Reshaping a nanobody against a Brachyspira glycosyltransferase

The target is a glycosyltransferase family 8 protein from Brachyspira pulli, possibly a single domain of it. The site is made mostly of loops, with a few helical residues, and mixes aromatic, polar and charged side chains.

Target sequence: MIEMNICLACDNNYAKYMGTAIASILKNSLEDEKIIFHLIDGGITKENKEKILSLKSIKECEIKFYTPDIEMYNEWFEKATFKGYLSPAMYYRLSISTLIPNVDTILYLDSDIVVTGSLKELFLMDIENYYAIVVEHPKSLVGNIADKYFCSGFLLINNKLWKESNIEKQFNEYFNNNYKTIMGDQDILNGVLKDKVKFLDEKWSFFAEKSYHYEEPDLNNAIIIQYPGSEKPMGED

Starting nanobody: QVQLQESGGGLVQPGGSLRLSCAASGTIIRYNLMGWYRQAPGKERELVASINSEDKTGYAESVEGRFTISRDNVKNTLYLQMNSLKPEDTAMYYCRDGNTGSWGQGTQVTVSS

Folding the sequences together gives this model.
């Protein structure tokens, strides 16, 4: 049995997407996978929690709920220049080492994803010397721009190192120094974890939207498919 | 590869208007979180305006009501309409793709009598 600790976070507006993500993980899991879901609860209703818990009928798993510091992240959201359409829930992943201290390796996934294969391989990877394993978005290559920039929607977290380094204090300091500049949690994570991460193939965090400047996407090779924005296949269904 | 190219800056008197453009290639801005930033001499770069894939916008308090972010998805171009310009709006203005972290090279706006 391979223990697989998987974290998702949302407010009630995204609870149905979280449910779809969990269902896809369970449907694509193998018999030797022991899955434990750690759900950061930004105000999910009792009704939606019951719907999420009912997903255990797909495959035996554990589901645990955690309450983040909602007031603090509401204050961050109000203080930061960037509001966008996003909610304070975008910051909840920054609290994983405090909320879930007894897990050494944890996979964070955004709630608006679909899994199409087993995630077991991720939990067999050697993470010892990295703070996280992540997937890059391509950057503009004007002049000598070499820094990689990763998506915050997929984080295989070395939670032992996050805890030992008091990473949450570093996230807090980064926010306090940069709240006029950052566009949410992704900028914080890229800033604090710079040069501390390992990059994986895009199949582990594949955006569904076609790019006119990339190859025609082949979703058949993707294992985790990201559906950012309004074009989501998991809507009411 | 994402490339962002700003234009439309210049010298303008207080109370005047400018429209900045950011032509994008290597990305389709319709699907991305896009932003305009500025950096005044001796100051930190700051976010001025943002627009997401659902056309929801956000503005820094110092520019709200005076600046408007928009985009043309056919031309793949981001805009910043700046009205009622003040000397404190003098800065280098940058376009940014928030999904990829990519920056443009900037265009100078100078508000001076």
């Amino acid at each position: 049995m391979i223990e697989m600790n998987i974290c998702l976070a949302c407010d009630n507006n995204y609870a149905k997407y979280m449910g779809t993500a969990i269902a896809s993980i369970l449907k694509n899991s193998l018999e030797d996978e022991k899955i434990i879901f750690h759900l950061i609860d930004g105000g999910i209703t009792k009704e939606n929690k019951e719907k999420i818990l009912s997903l255990k009928s797909i495959k035996e798993c554990e589901i645990k709920f955690y309450t983040p510091d909602i007031e603090m992240y509401n204050e961050w959201f109000e203080k930061a220049t960037f509001k966008g359409y996003l909610s304070p829930a975008m910051y909840y992943r920054l609290s994983i080492s405090t909320l879930i201290p007894n897990v050494d390796t944890i996979l964070y996934l955004d709630s608006d994803i679909v899994v199409t294969g087993s995630l077991k391989e991720l939990f067999l990877m050697d993470i010892e010397n990295y703070y996280a394993i992540v997937v890059e978005h391509p950057k503009s290559l004007v002049g000598n721009i070499a820094d990689k920039y990763f998506c915050s929607g997929f984080l295989l977290i070395n939670n032992k190192l996050w805890k030992e380094s008091n990473i949450e204090k570093q996230f807090n300091e980064y926010f306090n120094n940069n709240y006029k500049t950052i566009m949410g949690d992704q900028d914080i994570l890229n800033g604090v974890l710079k040069d501390k991460v390992k990059f994986l193939d895009e199949k582990w965090s594949f955006f569904a939207e076609k790019s006119y400047h990339y190859e025609e996407p082949d979703l058949n090779n993707a294992i985790i498919i990201q559906y950012p924005g309004s074009e989501k296949p998991m809507g009411e269904d | 590869q994402v490339q962002l190219q700003e234009s439309g800056g210049g010298l303008v008197q207080p109370g005047g208007s400018l429209r900045l453009s950011c032509a994008a290639s290597g990305t389709i801005i319709r699907y991305n979180l896009m932003g305009w930033y500025r950096q005044a001499p001796g100051k930190e770069r700051e976010l001025v305006a943002s627009i997401n894939s659902e056309d929801k916008t956000g503005y820094a308090e110092s520019v709200e009501g005076r600046f408007t972010i928009s985009r043309d998805n056919v031309k793949n171009t981001l805009y910043l309409q700046m009205n009622s310009l003040k000397p404190e709006d003098t800065a280098m203005y940058y376009c940014r793709d928030g999904n990829t972290g990519s920056w443009g090279q900037g265009t100078q706006v100078t508000v001076s009598s």

Residues are numbered sequentially along each chain, not by an antibody scheme. All structures and outcomes are computed: each verdict comes from a model's score for the interface, not from an experiment.

At the start, the binder's framework residues Y37, R45 and L47 meet the target around K180 and T181. Binder L33 and S50 rest against target F82, and binder R96 forms a salt bridge with target D187. Each step alters the best design so far and is compared with it.

What happens with S to V at position 50 in CDR2 and G to R at position 101 in CDR3? The variant scores far below the starting design and is dropped. Binder S50 lies against target F82, and G101 only grazes target Y149. After the substitutions, the model cannot place the binder reliably. Both add bulk, so crowding is plausible, but neither can be singled out.

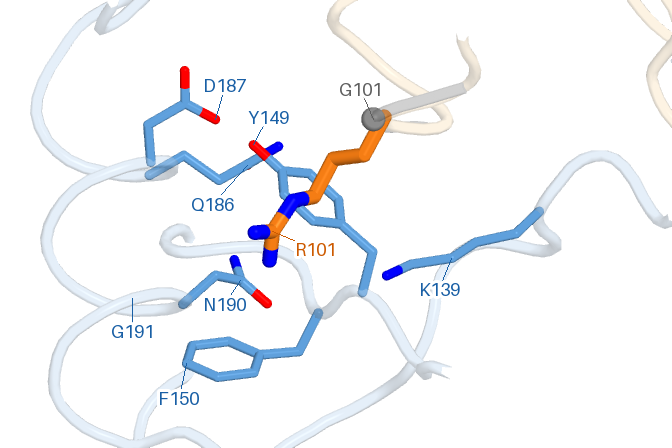
G to R at position 101 near target Y149, Q186 and D187, with the variant laid onto the earlier pose and the old side chain gray, the new one orange and target residues blue. Dashes in these pictures mark polar contacts in a single prediction; only those that persist from model to model count as bonds in the text.

How does the design fare with I to T at position 28 in CDR1 and N to F at position 99 in CDR3? It is a poorer predicted binder, and the starting design stays. Binder I28 touches target S211, whereas the smaller, polar T28 finds no lasting partner. The backbone of N99 hydrogen-bonds to target Q186, while F99 lies against target Y85, K139, E209 and P228. These contacts belong to a different pose, so they replace part of the original interface.

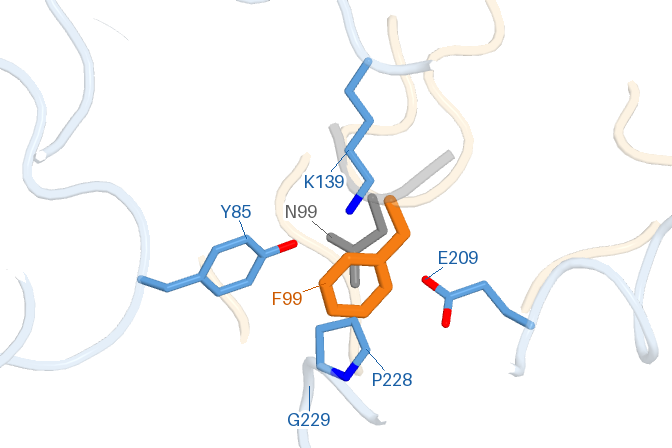
N to F at position 99 among target Y85, K139, E209 and P228, with the old binder laid onto the new pose.

What about E to K at position 54 in CDR2, with G to A at position 98 in CDR3? The pair is expected to hurt greatly and is discarded. Binder E54 contacts target S230, and G98 skims target Y149, M183 and Q186. The variant has no dependable pose. Reversed charge could be responsible, as could a methyl group where the loop needs glycine's small size or flexibility.

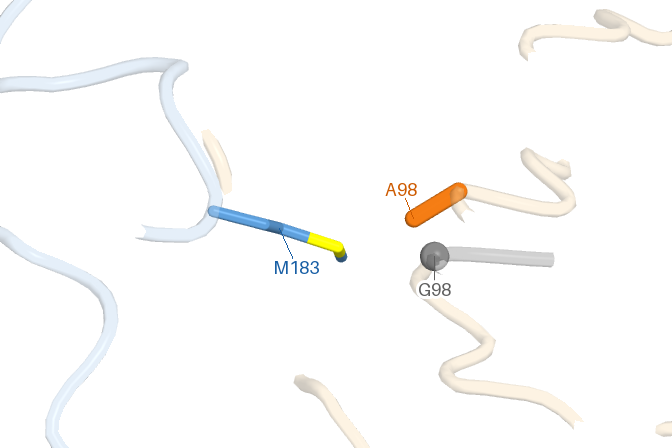
G to A at position 98 beside target M183.

What does S to I at position 50 do by itself? It is far inferior by the score, leaving the starting design in place. Serine fits against target F82, but with isoleucine the model finds no convincing arrangement. A hydrophobic residue might seem a natural partner for an aromatic ring. However, both valine and isoleucine branch close to the backbone, and their results suggest too little room here.

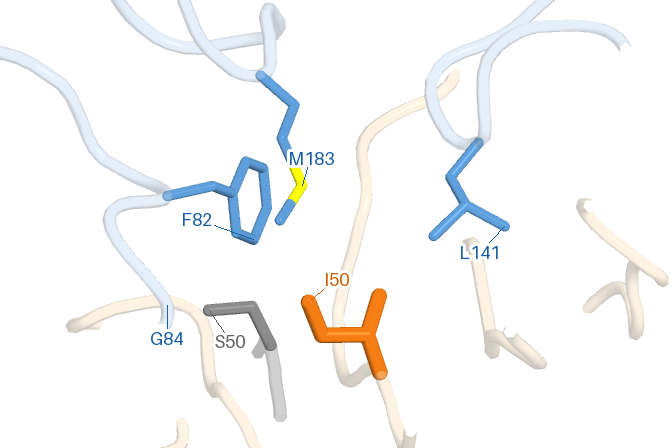
S to I at position 50 near target F82, G84 and M183.

What follows from S to N at position 102 in CDR3? This substitution scores above the starting design and is carried forward. Serine only brushes target K139 and S140. Asparagine hydrogen-bonds to the backbone of target K139 and L141 and rests against L141, probably because its amide reaches groups that the shorter hydroxyl cannot. Nearby, binder V2 trades target S140 for K139, and the backbone of binder G26 gains a hydrogen bond to K139.

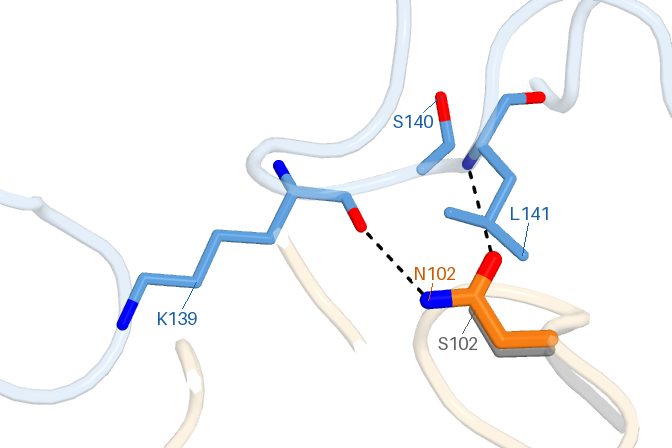
S to N at position 102 beside target K139, S140 and L141.

How does E to Y at position 54 compare? It scores below the best design so far and is not kept. Glutamate touches target S230, whereas tyrosine lies against target Y85, G229 and S230 and hydrogen-bonds to the backbone of the latter pair. Elsewhere, though, binder V2 and G26 lose target K139, and I28 loses target S211. The local gain seems to come at the expense of the fit around CDR1.

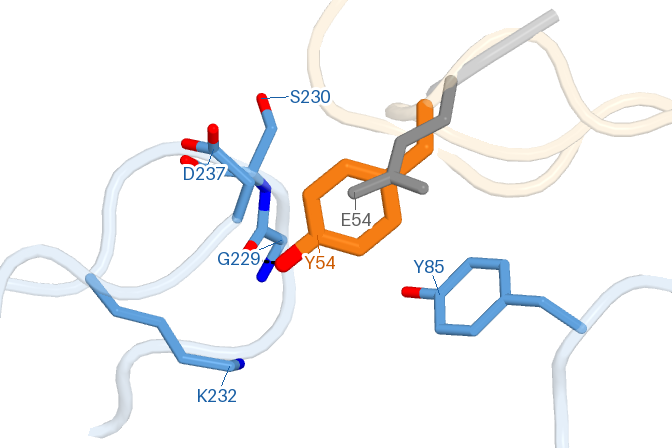
E to Y at position 54 near target Y85, G229 and S230.

What comes of T to Y at position 27 and N to H at position 32, both in CDR1? The result is a better predicted binder and becomes the best design so far. Binder T27 hardly reaches the target, but Y27 lies against target K139 and hydrogen-bonds through its backbone to target Y214. Binder N32 hydrogen-bonds to target Y212, while H32 rests against that residue and bonds to target S211. Rings suit both a lysine's hydrocarbon stem and a tyrosine's face, which may outweigh the contacts lost by binder Y31, N52 and E54. The credit belongs to the pair.

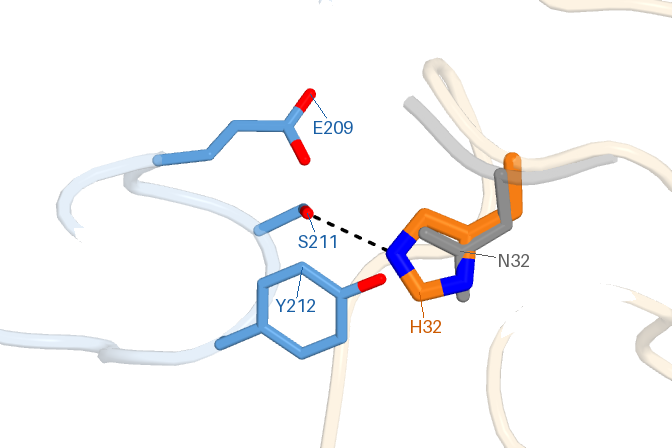
N to H at position 32 near target E209, S211 and Y212.

What is the effect of Y to W at position 31 in CDR1? The score is about level, so the substitution is not adopted. Tyrosine contacts target E209, and the larger tryptophan also reaches target S211 and E231. The contacts do not explain why this wider reach brings no gain.

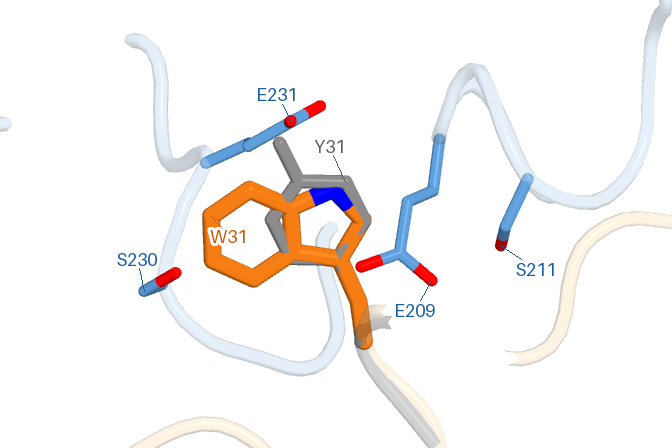
Y to W at position 31 near target E209, S211 and E231.

What if I to L at position 28, N to Q at position 52, R to H at position 96 and T to H at position 100 come together? The variant is a much poorer predicted binder and is set aside. Beforehand, binder I28 contacts target S211 and Y214, and N52 in CDR2 bonds to the backbone of target G84. In CDR3, R96 pairs with target D187 and T100 touches target K139. Afterward, no trustworthy pose emerges. Histidine is shorter than arginine and usually uncharged, so losing the salt bridge is one possible cause.

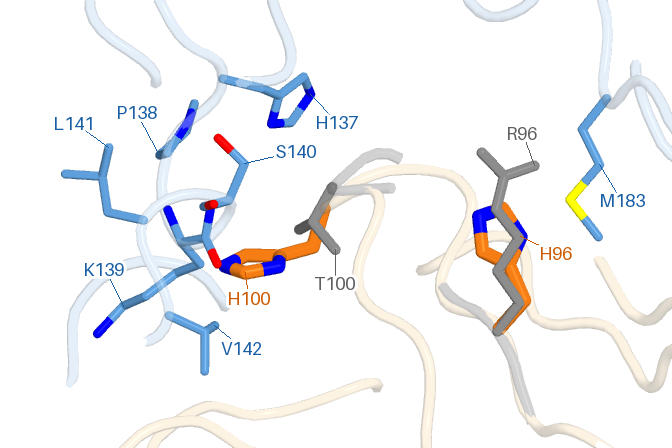
T to H at position 100 and R to H at position 96 near target H137, K139 and M183, with the variant laid onto the earlier pose.

How do G to F at position 26, Y to F at position 31, G to V at position 35 and N to F at position 102 fare? Together they score far below the best design so far, which stands. In CDR1, the backbone of G26 bonds to target K139 and Y214, Y31 touches target E209, and G35 grazes target M183. Binder N102 bonds to the backbone of K139. The variant cannot be positioned with confidence. Enlarging the glycines may crowd the interface or strain the binder, and F102 has no hydrogen-bonding side chain, but these effects cannot be separated.

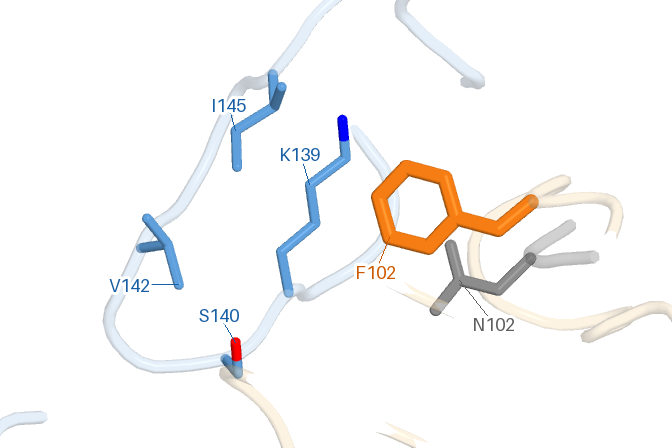
N to F at position 102 near target K139, S140 and V142.

What results from L to Y at position 33 in CDR1 with R to V at position 96? The pair is far inferior by the score and is not retained. Binder L33 sits against target F82 and M183, whereas Y33 contacts target K83, G84 and M183 and bonds to the backbone of K83. V96 forms no stable contact in place of the salt bridge to target D187. The pose shifts, and although binder E61 gains a salt bridge with target K180, binder V2, G26 and Y27 all lose target K139. Removing the charge at 96 may have freed the binder to slide.

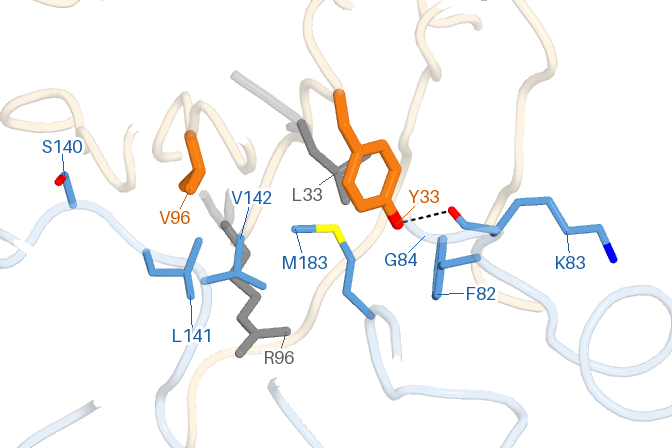
L to Y at position 33 and R to V at position 96 near target F82, K83, G84 and M183.

What about Y to W at position 31, L to Y at position 33, G to D at position 58 and G to S at position 101? This set is superior by the score and becomes the best design so far. Binder W31 leaves target E209 for S211 and E231, hydrogen-bonding to E231. Y33 keeps target F82 and exchanges M183 for G84 and L86. In CDR2, where G58 has no regular partner, D58 meets target F82 and K83 and bonds to the backbone of K83 and G84, as a carboxylate can with exposed NH groups. S101 settles against target Y149, which glycine only skims.

No single substitution can claim the gain, and W31 made little difference alone. Still, Y33 is evidently acceptable in this setting, which strengthens the suspicion that V96 harmed the previous step.

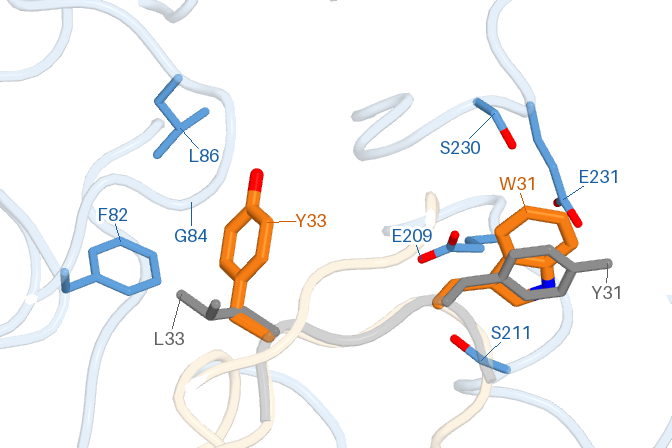
L to Y at position 33 and Y to W at position 31 near target F82, G84, L86, S211 and E231.

How does the design respond to E to L at position 54 and N to Q at position 102? They are expected to hurt considerably, and both are dropped. Binder E54 now only brushes target Y85, and L54 touches target S230. Q102 holds none of asparagine's contacts with target K139 and L141, and the backbone of binder T100 loses its bond to target S140. Glutamine's extra methylene may misplace the amide, though L54 could also contribute.

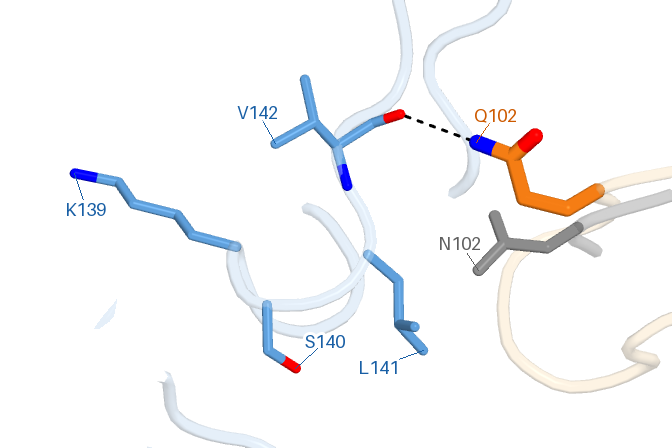
N to Q at position 102 beside target K139, S140 and L141.

What happens with G to R at position 26, I to L at position 28, Y back to L at position 33 and N to F at position 99? The combination scores below the best design so far and is discarded. Binder R26 and L28 only graze target Y214 and S211, respectively, where G26 and I28 form backbone hydrogen bonds. L33 returns to target F82 and M183, giving up G84 and L86. F99 lies against target H137 and Y212 but lacks the backbone bonds of N99 to H137 and Q186. Side chains can influence backbone bonds by altering a loop's shape, which may be happening here.

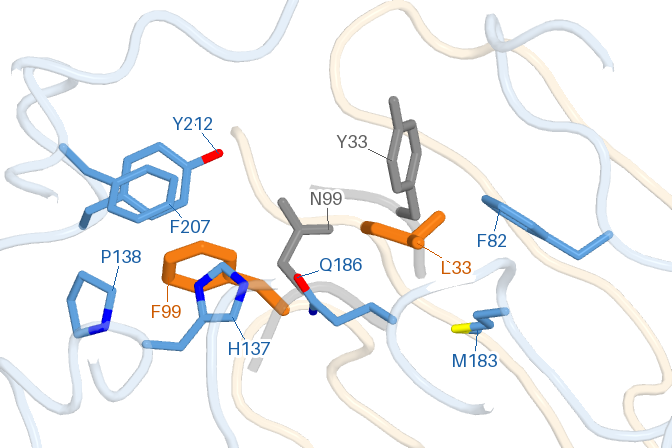
N to F at position 99 and Y to L at position 33 near target F82, H137, M183 and Y212.

What do G to N at position 98 and N to S at position 99 produce? They give a far poorer predicted binder and are not kept. Binder G98 passes close to target Y149, M183 and Q186, and the backbone of N99 bonds to target H137 and Q186. The variant's placement is too uncertain to interpret. As with alanine at 98, an added side chain may disturb this stretch of CDR3, though neither replacement is tested alone.

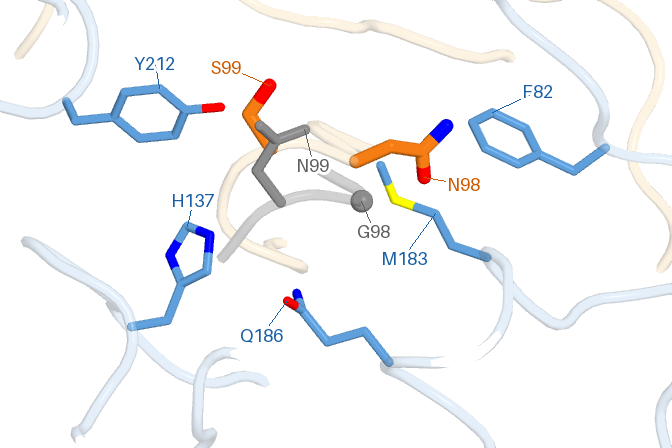
N to S at position 99 and G to N at position 98 near target H137, M183 and Q186.

And what of N to I at position 102? It is inferior by the score, so asparagine stays. Isoleucine touches target K139, but its side chain cannot hydrogen-bond to the backbone of K139 and L141. Binder V2, Y27 and N52 also lose contacts. Together with the serine, phenylalanine and glutamine variants, this suggests a need for a polar group at asparagine's length.

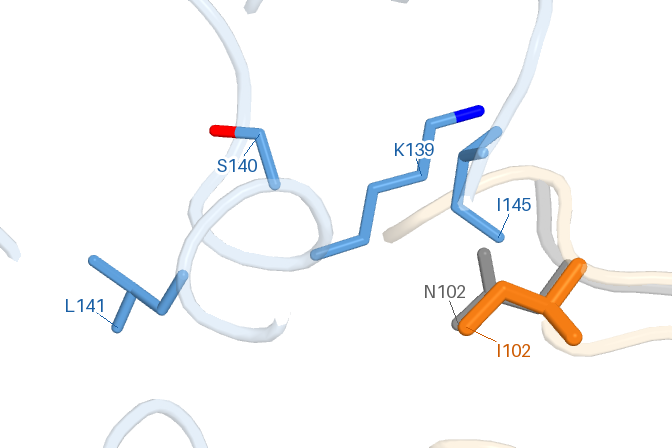
N to I at position 102 near target K139, S140 and L141.

The best design overall comes from step 12 and carries Y27, W31, H32, Y33, D58, S101 and N102. It scores far above the start, and its interface is predicted with confidence.

Final nanobody: QVQLQESGGGLVQPGGSLRLSCAASGYIIRWHYMGWYRQAPGKERELVASINSEDKTDYAESVEGRFTISRDNVKNTLYLQMNSLKPEDTAMYYCRDGNTSNWGQGTQVTVSS

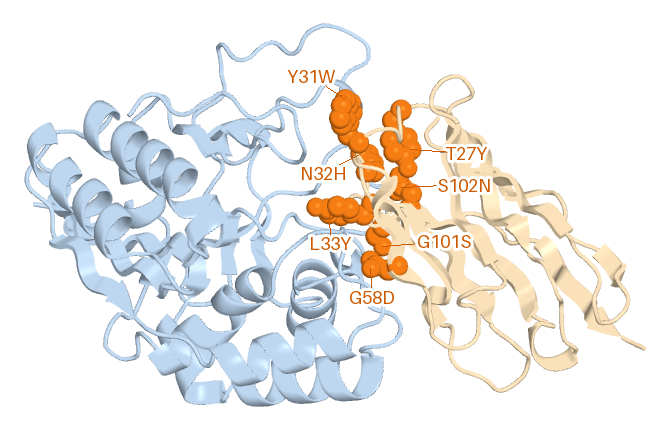
The final complex, with the target pale blue, the binder pale orange and side chains that differ from the start shown as orange spheres.

For this target, the predictions favor a short amide at binder position 102, facing the backbone of target K139 and L141, and a small residue at 50, against target F82. Single substitutions support both. Combined substitutions suggest keeping binder R96 opposite target D187, along with G26, I28 and N99 for their backbone bonds and glycine at 98.

The favored design also sets CDR1 rings against the target: Y27 on K139, H32 on Y212, Y33 on F82 and the apparently optional W31 on E231. Binder D58 offers a carboxylate to the backbone of target K83 and G84, and the small S101 fits against target Y149. Framework Y37, R45 and L47, which are never varied, hold the target around K180 and T181. The predictions disfavor branched hydrophobic residues at 50 and 102, tyrosine at 54 and, less certainly, phenylalanine at 99 or loss of the positive charge at 96.